Designing a nanobody against archaeal Rpo4

A protein surface that mixes oily side chains with polar groups poses a problem: a binder has to cover the first without stranding the second, away from water and short of hydrogen-bond partners. The site here is such a mixture, spread over helices, loops and a short strand of Rpo4, a subunit of DNA-directed RNA polymerase from an unclassified Candidatus Bathyarchaeota archaeon. All the structures and binding effects below are computed, and none is measured.

The target sequence: MQGDPLPYKVINSHPISNPEAKKILSSIGEENLDQFQKRTLDYTTKFSKVDAETAEKLIKELTTKFELTEVEAIEIVNCMPKTVEELRTFFAGGRRIIEMEKLNAIIDLLNAHSS

The starting nanobody: QVQLQESGGGLVQAGGSLRLSCAASGYTFGILPTGWYRQAPGKEREFVAAISSGGGTNYADSVKGRFTISRDNAKNTVYLQMNSLKPEDTAVYYCAALGNLGQFWLYWGQGTQVTVSS

Predicted starting complex, target first:
């Protein structure tokens, strides 16, 4: 029988969004990246929908004001869903029920930062 | 699990030198670059230097010409040679690495204090 998971989080690491990863890779300079790192920069460039500063602000608001998990907030910001239907997929694959008002407020927040 | 361990900090007089080390375990650096950041009291953490797996380097303007980042792939260790230190270099220095485990993760060491006295 496997034991219970550890009771604490590792405090010296955290997930980051695609825009933040893009910013880190760009700070090194594309000419200084190897082939694999260039593919990673290309991926984060193609799939980032907002810049790193905006992503950080959105993730903070999603985790504090809307009480989402950090992973949920990061996945949402990486995608920038435009509809409630798309947004629902980030909550246990759509199995967790979230109030329509909360979902609409999240979409309004994302739309305010996407243009 | 990725672990980063900094060493080499301490107290040094202005104009002096220190060499910081960052040893990594539990993850291969070769996919994504590692770097150094620093944070002075009351200020935001700021970029200092980064080195790619291919050896390319980049530095913050405030340290160019004084600091040199290098890597020993066999030891999974990144170094920061700091010369001509100034009191404004006083900060906690953090090693960082970017990893990809299905999504991107930023890993930090515990930090090592560098204090430069005038």

Numbering runs sequentially along each chain, with no antibody scheme. In the starting model, the binder's CDR3 loop and the adjoining Trp108 run along target residues Asn12 to Ile16, while CDR1 and CDR2 lie near target Ile28 and Asn32. Each mutant is built on, and compared with, the best design so far, which I call the working design.

Should we worry that F104M might wreck binding? Yes, binding is predicted to worsen. Binder Phe104 makes a backbone hydrogen bond with target Ile16 and nestles against that residue, Asn18, Ala21, Thr40, Tyr43 and Thr44. The mutant has no reliable bound structure, but a flexible methionine plausibly fills this space less well than a flat ring. Phe104 stays.

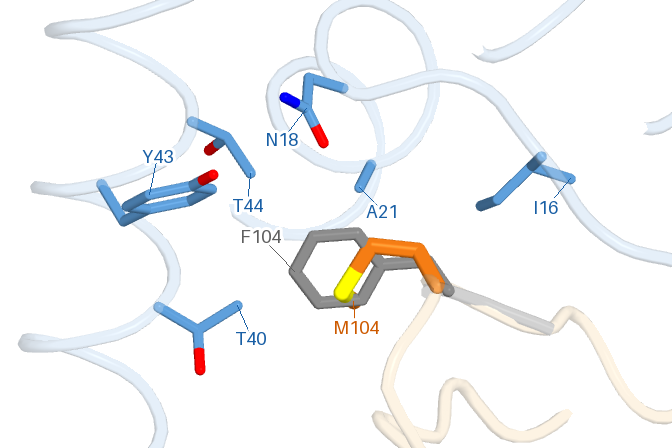
F104M beside target Ile16, Ala21, Thr40 and Tyr43, with the old side chain in gray, the new one in orange and target residues in blue. Each close-up shows one of several predicted models, with close polar atoms joined by dashes; a bond that most other predictions lack is treated as absent in the text.

What happens to binding in the I31V+L106Y mutant? It likely falls sharply. Binder Ile31 only grazes target Phe36 and Gln37, whereas Leu106 shares a backbone hydrogen bond with target His14 and rests against His14, Ile16 and Ile24. A bulky tyrosine may not fit there, but the complex cannot be modelled with confidence and neither substitution is tested alone. Both are dropped.

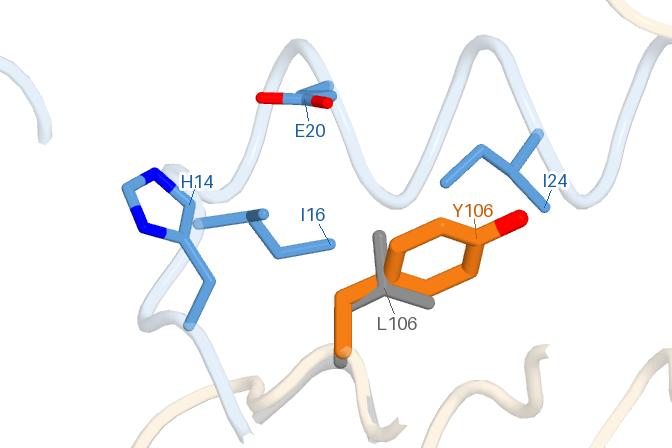
L106Y with target His14, Ile16, Glu20 and Ile24.

Does S53N loosen the binder's hold? No, the predicted hold is about the same. Binder Ser53 hydrogen-bonds to target Asp34, while asparagine only brushes Asp34 and Gln37. New contacts from binder Leu32 to target Gln37 and binder Ser52 to target Asn32 may offset the lost bond. The working design keeps serine.

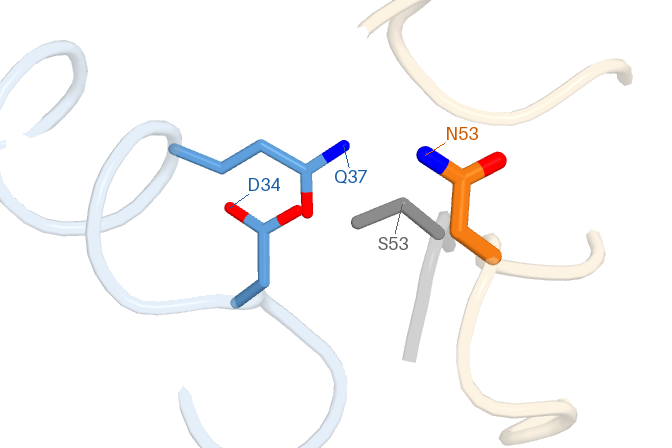
S53N with target Asp34 and Gln37.

Is N58F cause for concern? Yes, binding is expected to weaken. Binder Asn58 hydrogen-bonds to the backbone of target Ser27 and leans on Ile28. Phenylalanine has no polar group to offer that backbone, which may explain the loss, though its placement is too uncertain to inspect. Asn58 is retained.

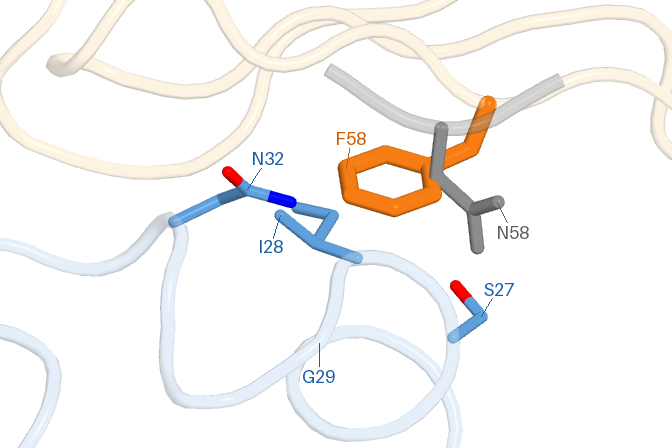
N58F with target Ser27, Ile28, Gly29 and Asn32.

Where does L98F take binding? Down, the model suggests. Binder Leu98 sits in an oily patch made of target Ile16, Ala21, Ile24 and Leu25. Phenylalanine is oily too, so its size or rigid shape is the likelier problem, although no dependable structure emerges to confirm a clash. Leucine stays.

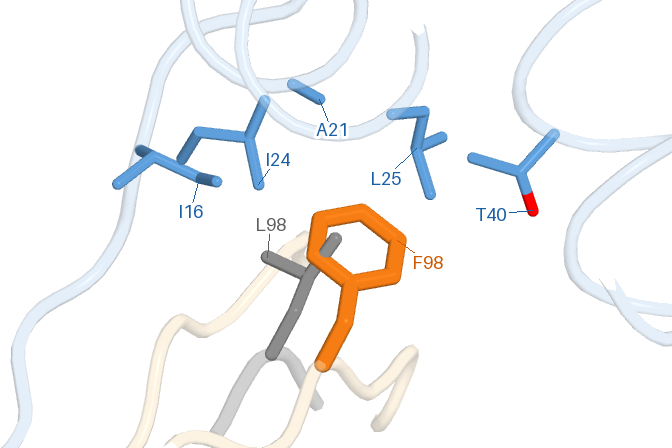
L98F among target Ile16, Ala21, Ile24, Leu25 and Thr40.

Does S52T+T57Y reduce the grip on the target? No, the computed grip becomes firmer. Binder Ser52 hydrogen-bonds to the backbone of target Asn32; threonine gives up that bond and uses its extra bulk to touch target Ile28 and Gln37. At binder position 57, a threonine that scarcely reaches Ile28 and Asn32 becomes a tyrosine with a backbone hydrogen bond to Asn32. The pair seems to add packing while keeping Asn32 engaged, and both substitutions enter the working design.

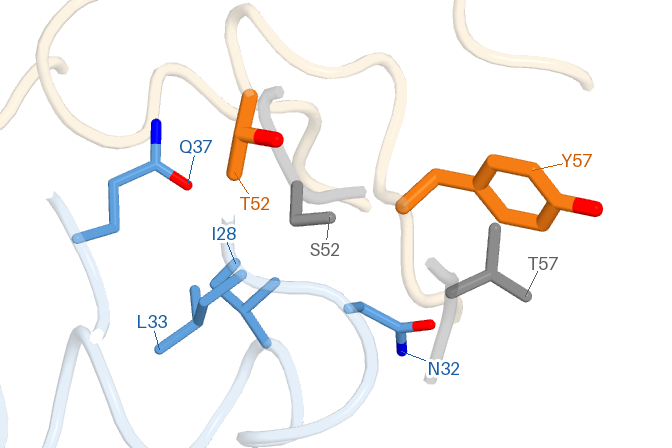
S52T+T57Y with target Ile28, Asn32, Leu33 and Gln37.

Might Y57H+Q103I spoil the interaction? No, the prediction is that it enhances it. Binder His57 keeps the backbone bond to target Asn32. Binder Gln103 only skims target Pro15, Val71 and Ile74, whereas isoleucine settles against Pro15 and Val71, a sensible match for nonpolar neighbors. Elsewhere, binder Asn58 gains a hydrogen bond to the target Ile28 backbone, while binder Ile31 and Leu98 lose touch with target Phe36 and Ile24, respectively. Both substitutions are carried forward, with the credit shared for now.

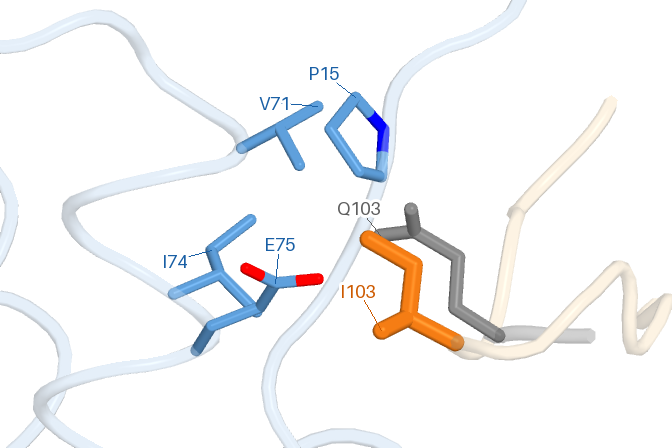
Q103I with target Pro15, Val71, Ile74 and Glu75.

How does binding respond to G56W+I103W? It is predicted to drop steeply. Binder Gly56 lies just within reach of target Asn32, and Ile103 meets target Pro15 and Val71. Tryptophan could crowd either spot, and replacing glycine also restricts the backbone. Without a trustworthy model of the complex these causes cannot be separated, and neither substitution is kept.

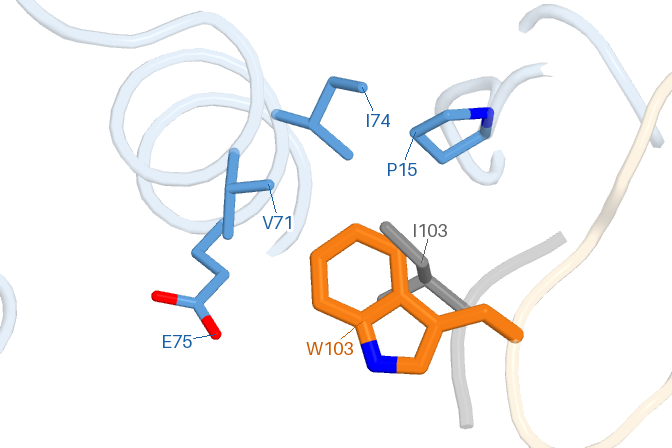
I103W with target Pro15, Val71, Ile74 and Glu75.

Does P33V weaken the hold? No, the modelled hold tightens. Binder Pro33 touches target Leu25 and Ile28, while valine touches only Ile28, and binder Ala50 loses its own Ile28 contact. The benefit seems to be indirect: target Gln37 gains hydrogen bonds from the backbone of binder Leu32 and from binder Ser53. Removing proline's ring may let the loops settle differently. Val33 joins the working design.

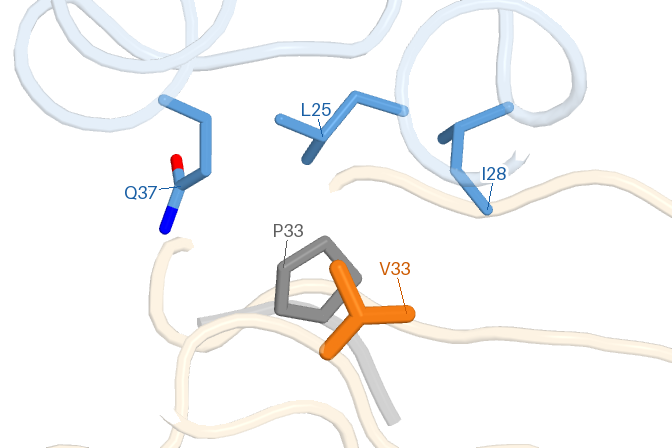
P33V with target Leu25, Ile28 and Gln37.

Is there a risk to binding in H57Y? No, it seems to leave predicted binding alone. Either residue at binder position 57 makes the backbone hydrogen bond to target Asn32, so the choice of ring appears unimportant. This points to Q103I as the source of the earlier gain, although the background now also includes Val33. His57 remains.

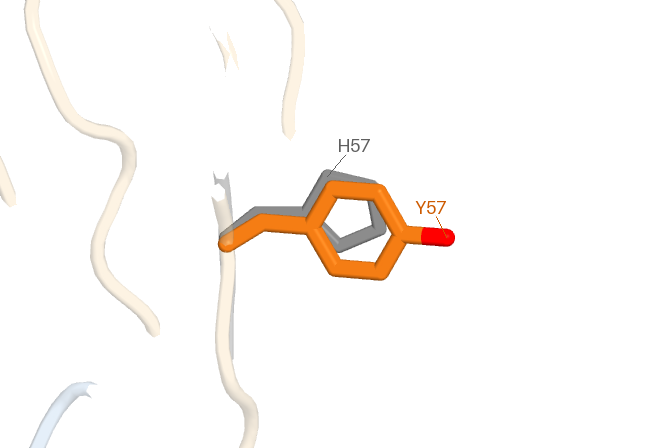
H57Y, with no target residue near enough to be drawn.

What becomes of binding with F104L? It likely goes down. Leucine at binder position 104 keeps the backbone bond with target Ile16 and the contact with Thr40, but loses the ring's packing against Ile16, Ala21, Tyr43 and Thr44. Binder Ala50 regains target Ile28, evidently too little to compensate. As with methionine, oiliness without a broad ring seems insufficient, so Phe104 is kept.

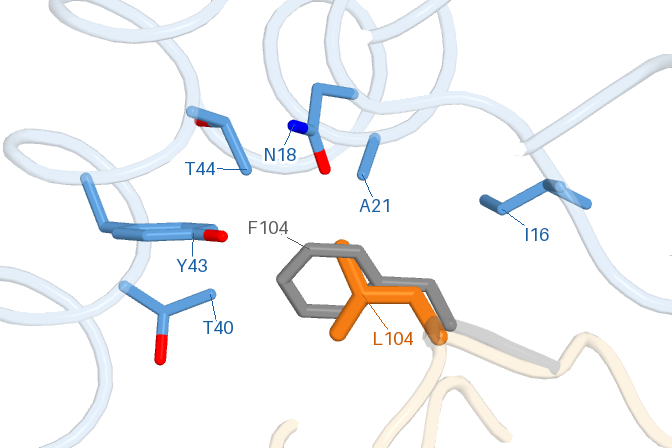
F104L with target Ile16, Asn18, Ala21, Thr40, Tyr43 and Thr44.

Does S53V+Y107H cost the binder any grip? No, the computed grip is essentially unaffected. Binder Val53 cannot make serine's hydrogen bond to target Gln37 and hardly contacts it. Binder His107 rests on target Ser13 as tyrosine does, and adds a hydrogen bond to it. The changes may cancel, or both may matter little, and neither is adopted.

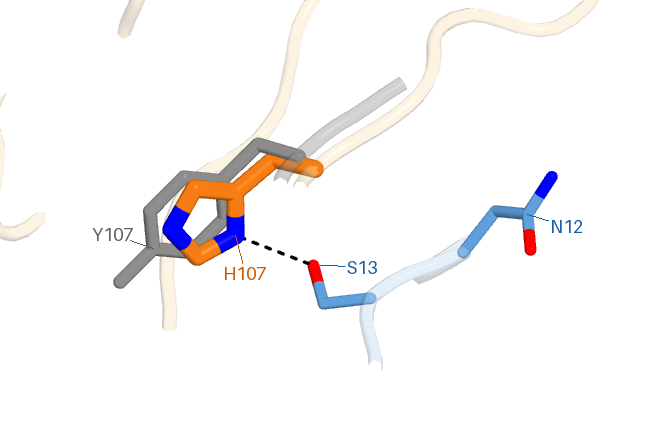
Y107H with target Asn12 and Ser13.

Should T52N+L106T worry us? Yes, binding is predicted to worsen greatly. Binder Asn52 keeps threonine's contact with target Gln37 and adds hydrogen bonds to Gln37 and the Asn32 backbone. Binder Thr106 keeps the backbone bond with target His14 but trades leucine's packing against His14 for a contact with Ile16, and binder Trp108 loses its hydrogen bond to His14. A looser fit along the strand may outweigh the new bonds, though either substitution could be responsible. Both are discarded.

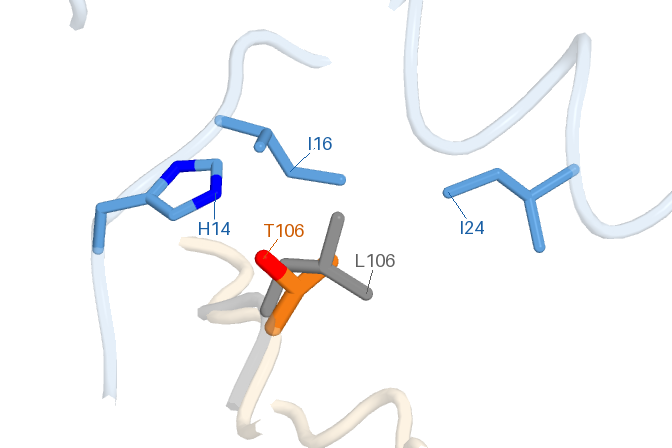
L106T with target His14, Ile16 and Ile24.

What does Y107F do to binding? It likely stays put. Either ring at binder position 107 lies against target Ser13, suggesting that the tyrosine hydroxyl contributes little. Binder Ile103 also picks up a contact with target Pro15, to no clear benefit. The working design keeps Tyr107.

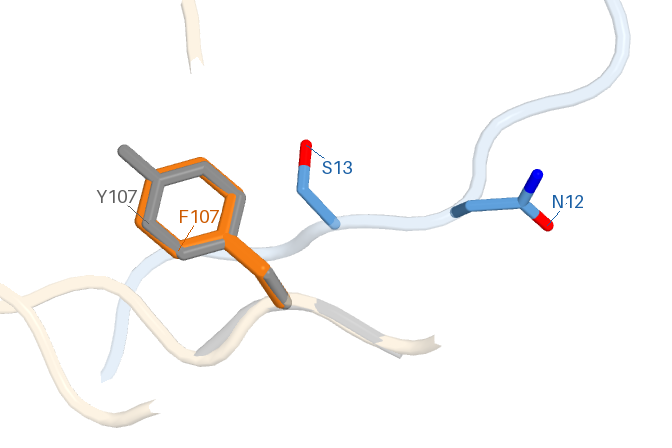
Y107F with target Asn12 and Ser13.

Does L98W+F104L reduce the hold? Yes, the predicted hold is much reduced, and no convincing bound structure is found. Binder Leu98 and Phe104 both lean on target Ile16, with the leucine also covering Ile24 and Leu25 and the ring reaching Ala21, Thr40, Tyr43 and Thr44. F104L alone brings a smaller loss, so tryptophan probably adds harm, consistent with the trouble phenylalanine has at position 98. Neither substitution survives.

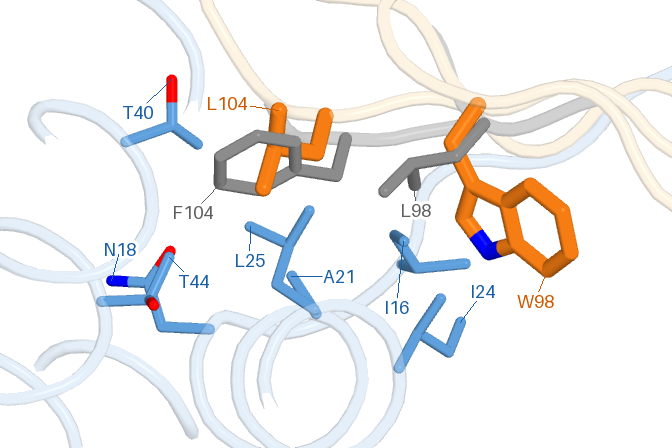
L98W+F104L with target Ile16, Ala21, Ile24, Leu25, Thr40 and Thr44.

Could T52H damage binding? Yes, and the expected damage is large. Binder Thr52 touches target Gln37, and histidine reaches both Gln37 and Asp34. Across the interface, however, binder Phe104 loses target Tyr43 and binder Trp108 loses its hydrogen bond to target His14. The larger side chain may shift the whole nanobody, gaining a local contact at the expense of distant ones. Thr52 stays.

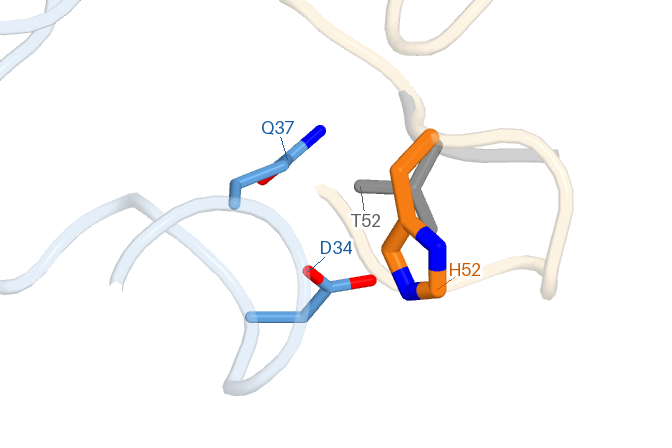
T52H with target Asp34 and Gln37, the old binder laid onto the new pose.

How does binding fare with S53T? It is predicted to stay about level. Threonine at binder position 53 preserves the hydroxyl and the hydrogen bond to target Gln37, and binder Ala50 regains its contact with target Ile28. With no clear advantage, serine is retained.

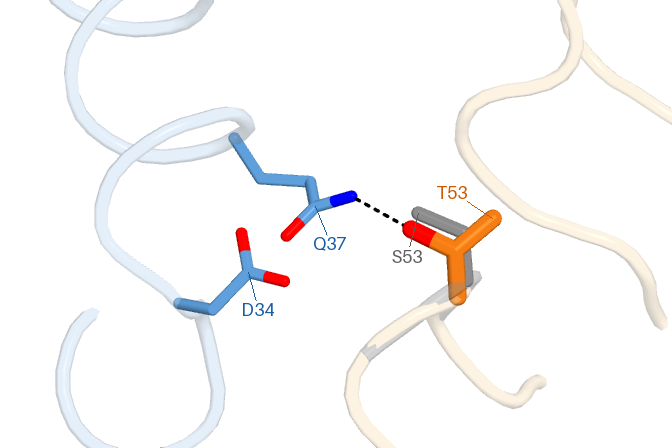
S53T with target Asp34 and Gln37.

Does S53Y+Y107D loosen the grip? Yes, the modelled grip weakens. Binder Tyr53 only brushes target Gln37 and lacks serine's hydrogen bond, while binder Asp107 both touches and hydrogen-bonds to target Ser13. Binder Ile103 moves from target Val71 to Ile74, Phe104 gains target Asn18, and Trp108 loses its bond to target His14. Since Val53 with His107 makes a similar local trade harmlessly, tyrosine's bulk or aspartate's charge may be the cause. Neither is taken up.

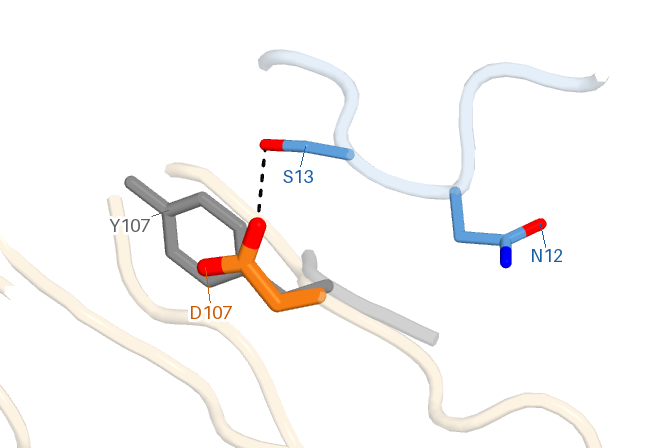
Y107D with target Asn12 and Ser13.

The best design overall carries P33V+S52T+T57H+Q103I. It is predicted to bind far better than the starting nanobody, and its interface is modelled with confidence.

The final sequence: QVQLQESGGGLVQAGGSLRLSCAASGYTFGILVTGWYRQAPGKEREFVAAITSGGGHNYADSVKGRFTISRDNAKNTVYLQMNSLKPEDTAVYYCAALGNLGIFWLYWGQGTQVTVSS

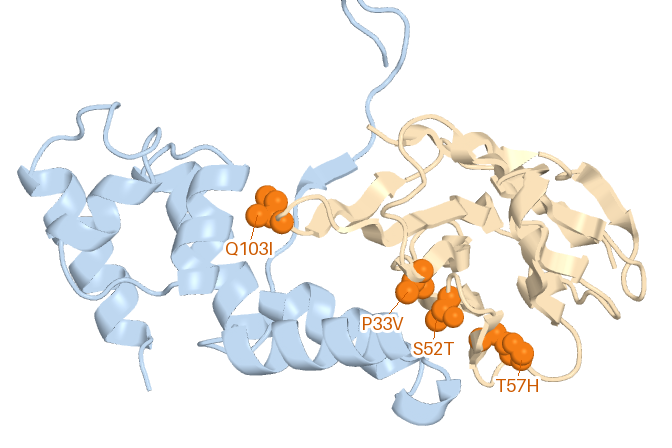
The final complex, with the target in pale blue, the binder in pale orange and side chains that differ from the start as orange spheres.

What this target wants, according to the predictions, is a close fit to CDR3 and its neighboring framework. Binder residues 104, 106 and 108 pair their backbones with target Ile16, His14 and Asn12, and Trp105 lies over Ser13 to Pro15. The models favor phenylalanine at binder position 104, leucine at 98 and a moderately sized oily residue such as isoleucine at 103. Leu106 is best left in place, although its replacements are tested only in pairs.

In the binder's other loops, the predictions favor valine over proline at 33, a small residue such as threonine at 52, histidine or tyrosine at 57, and asparagine at 58 to bond with the target backbone. Positions 53 and 107 look more forgiving, accepting several small residues and several rings, respectively, without improvement.

The predictions argue against larger rings at binder positions 52, 58 and 98, against removing the ring at 104, and against tryptophans at 56 and 103 together. They also counsel watching the hydrogen bond from binder Trp108 to target His14, whose loss accompanies weaker computed binding even when new contacts form elsewhere.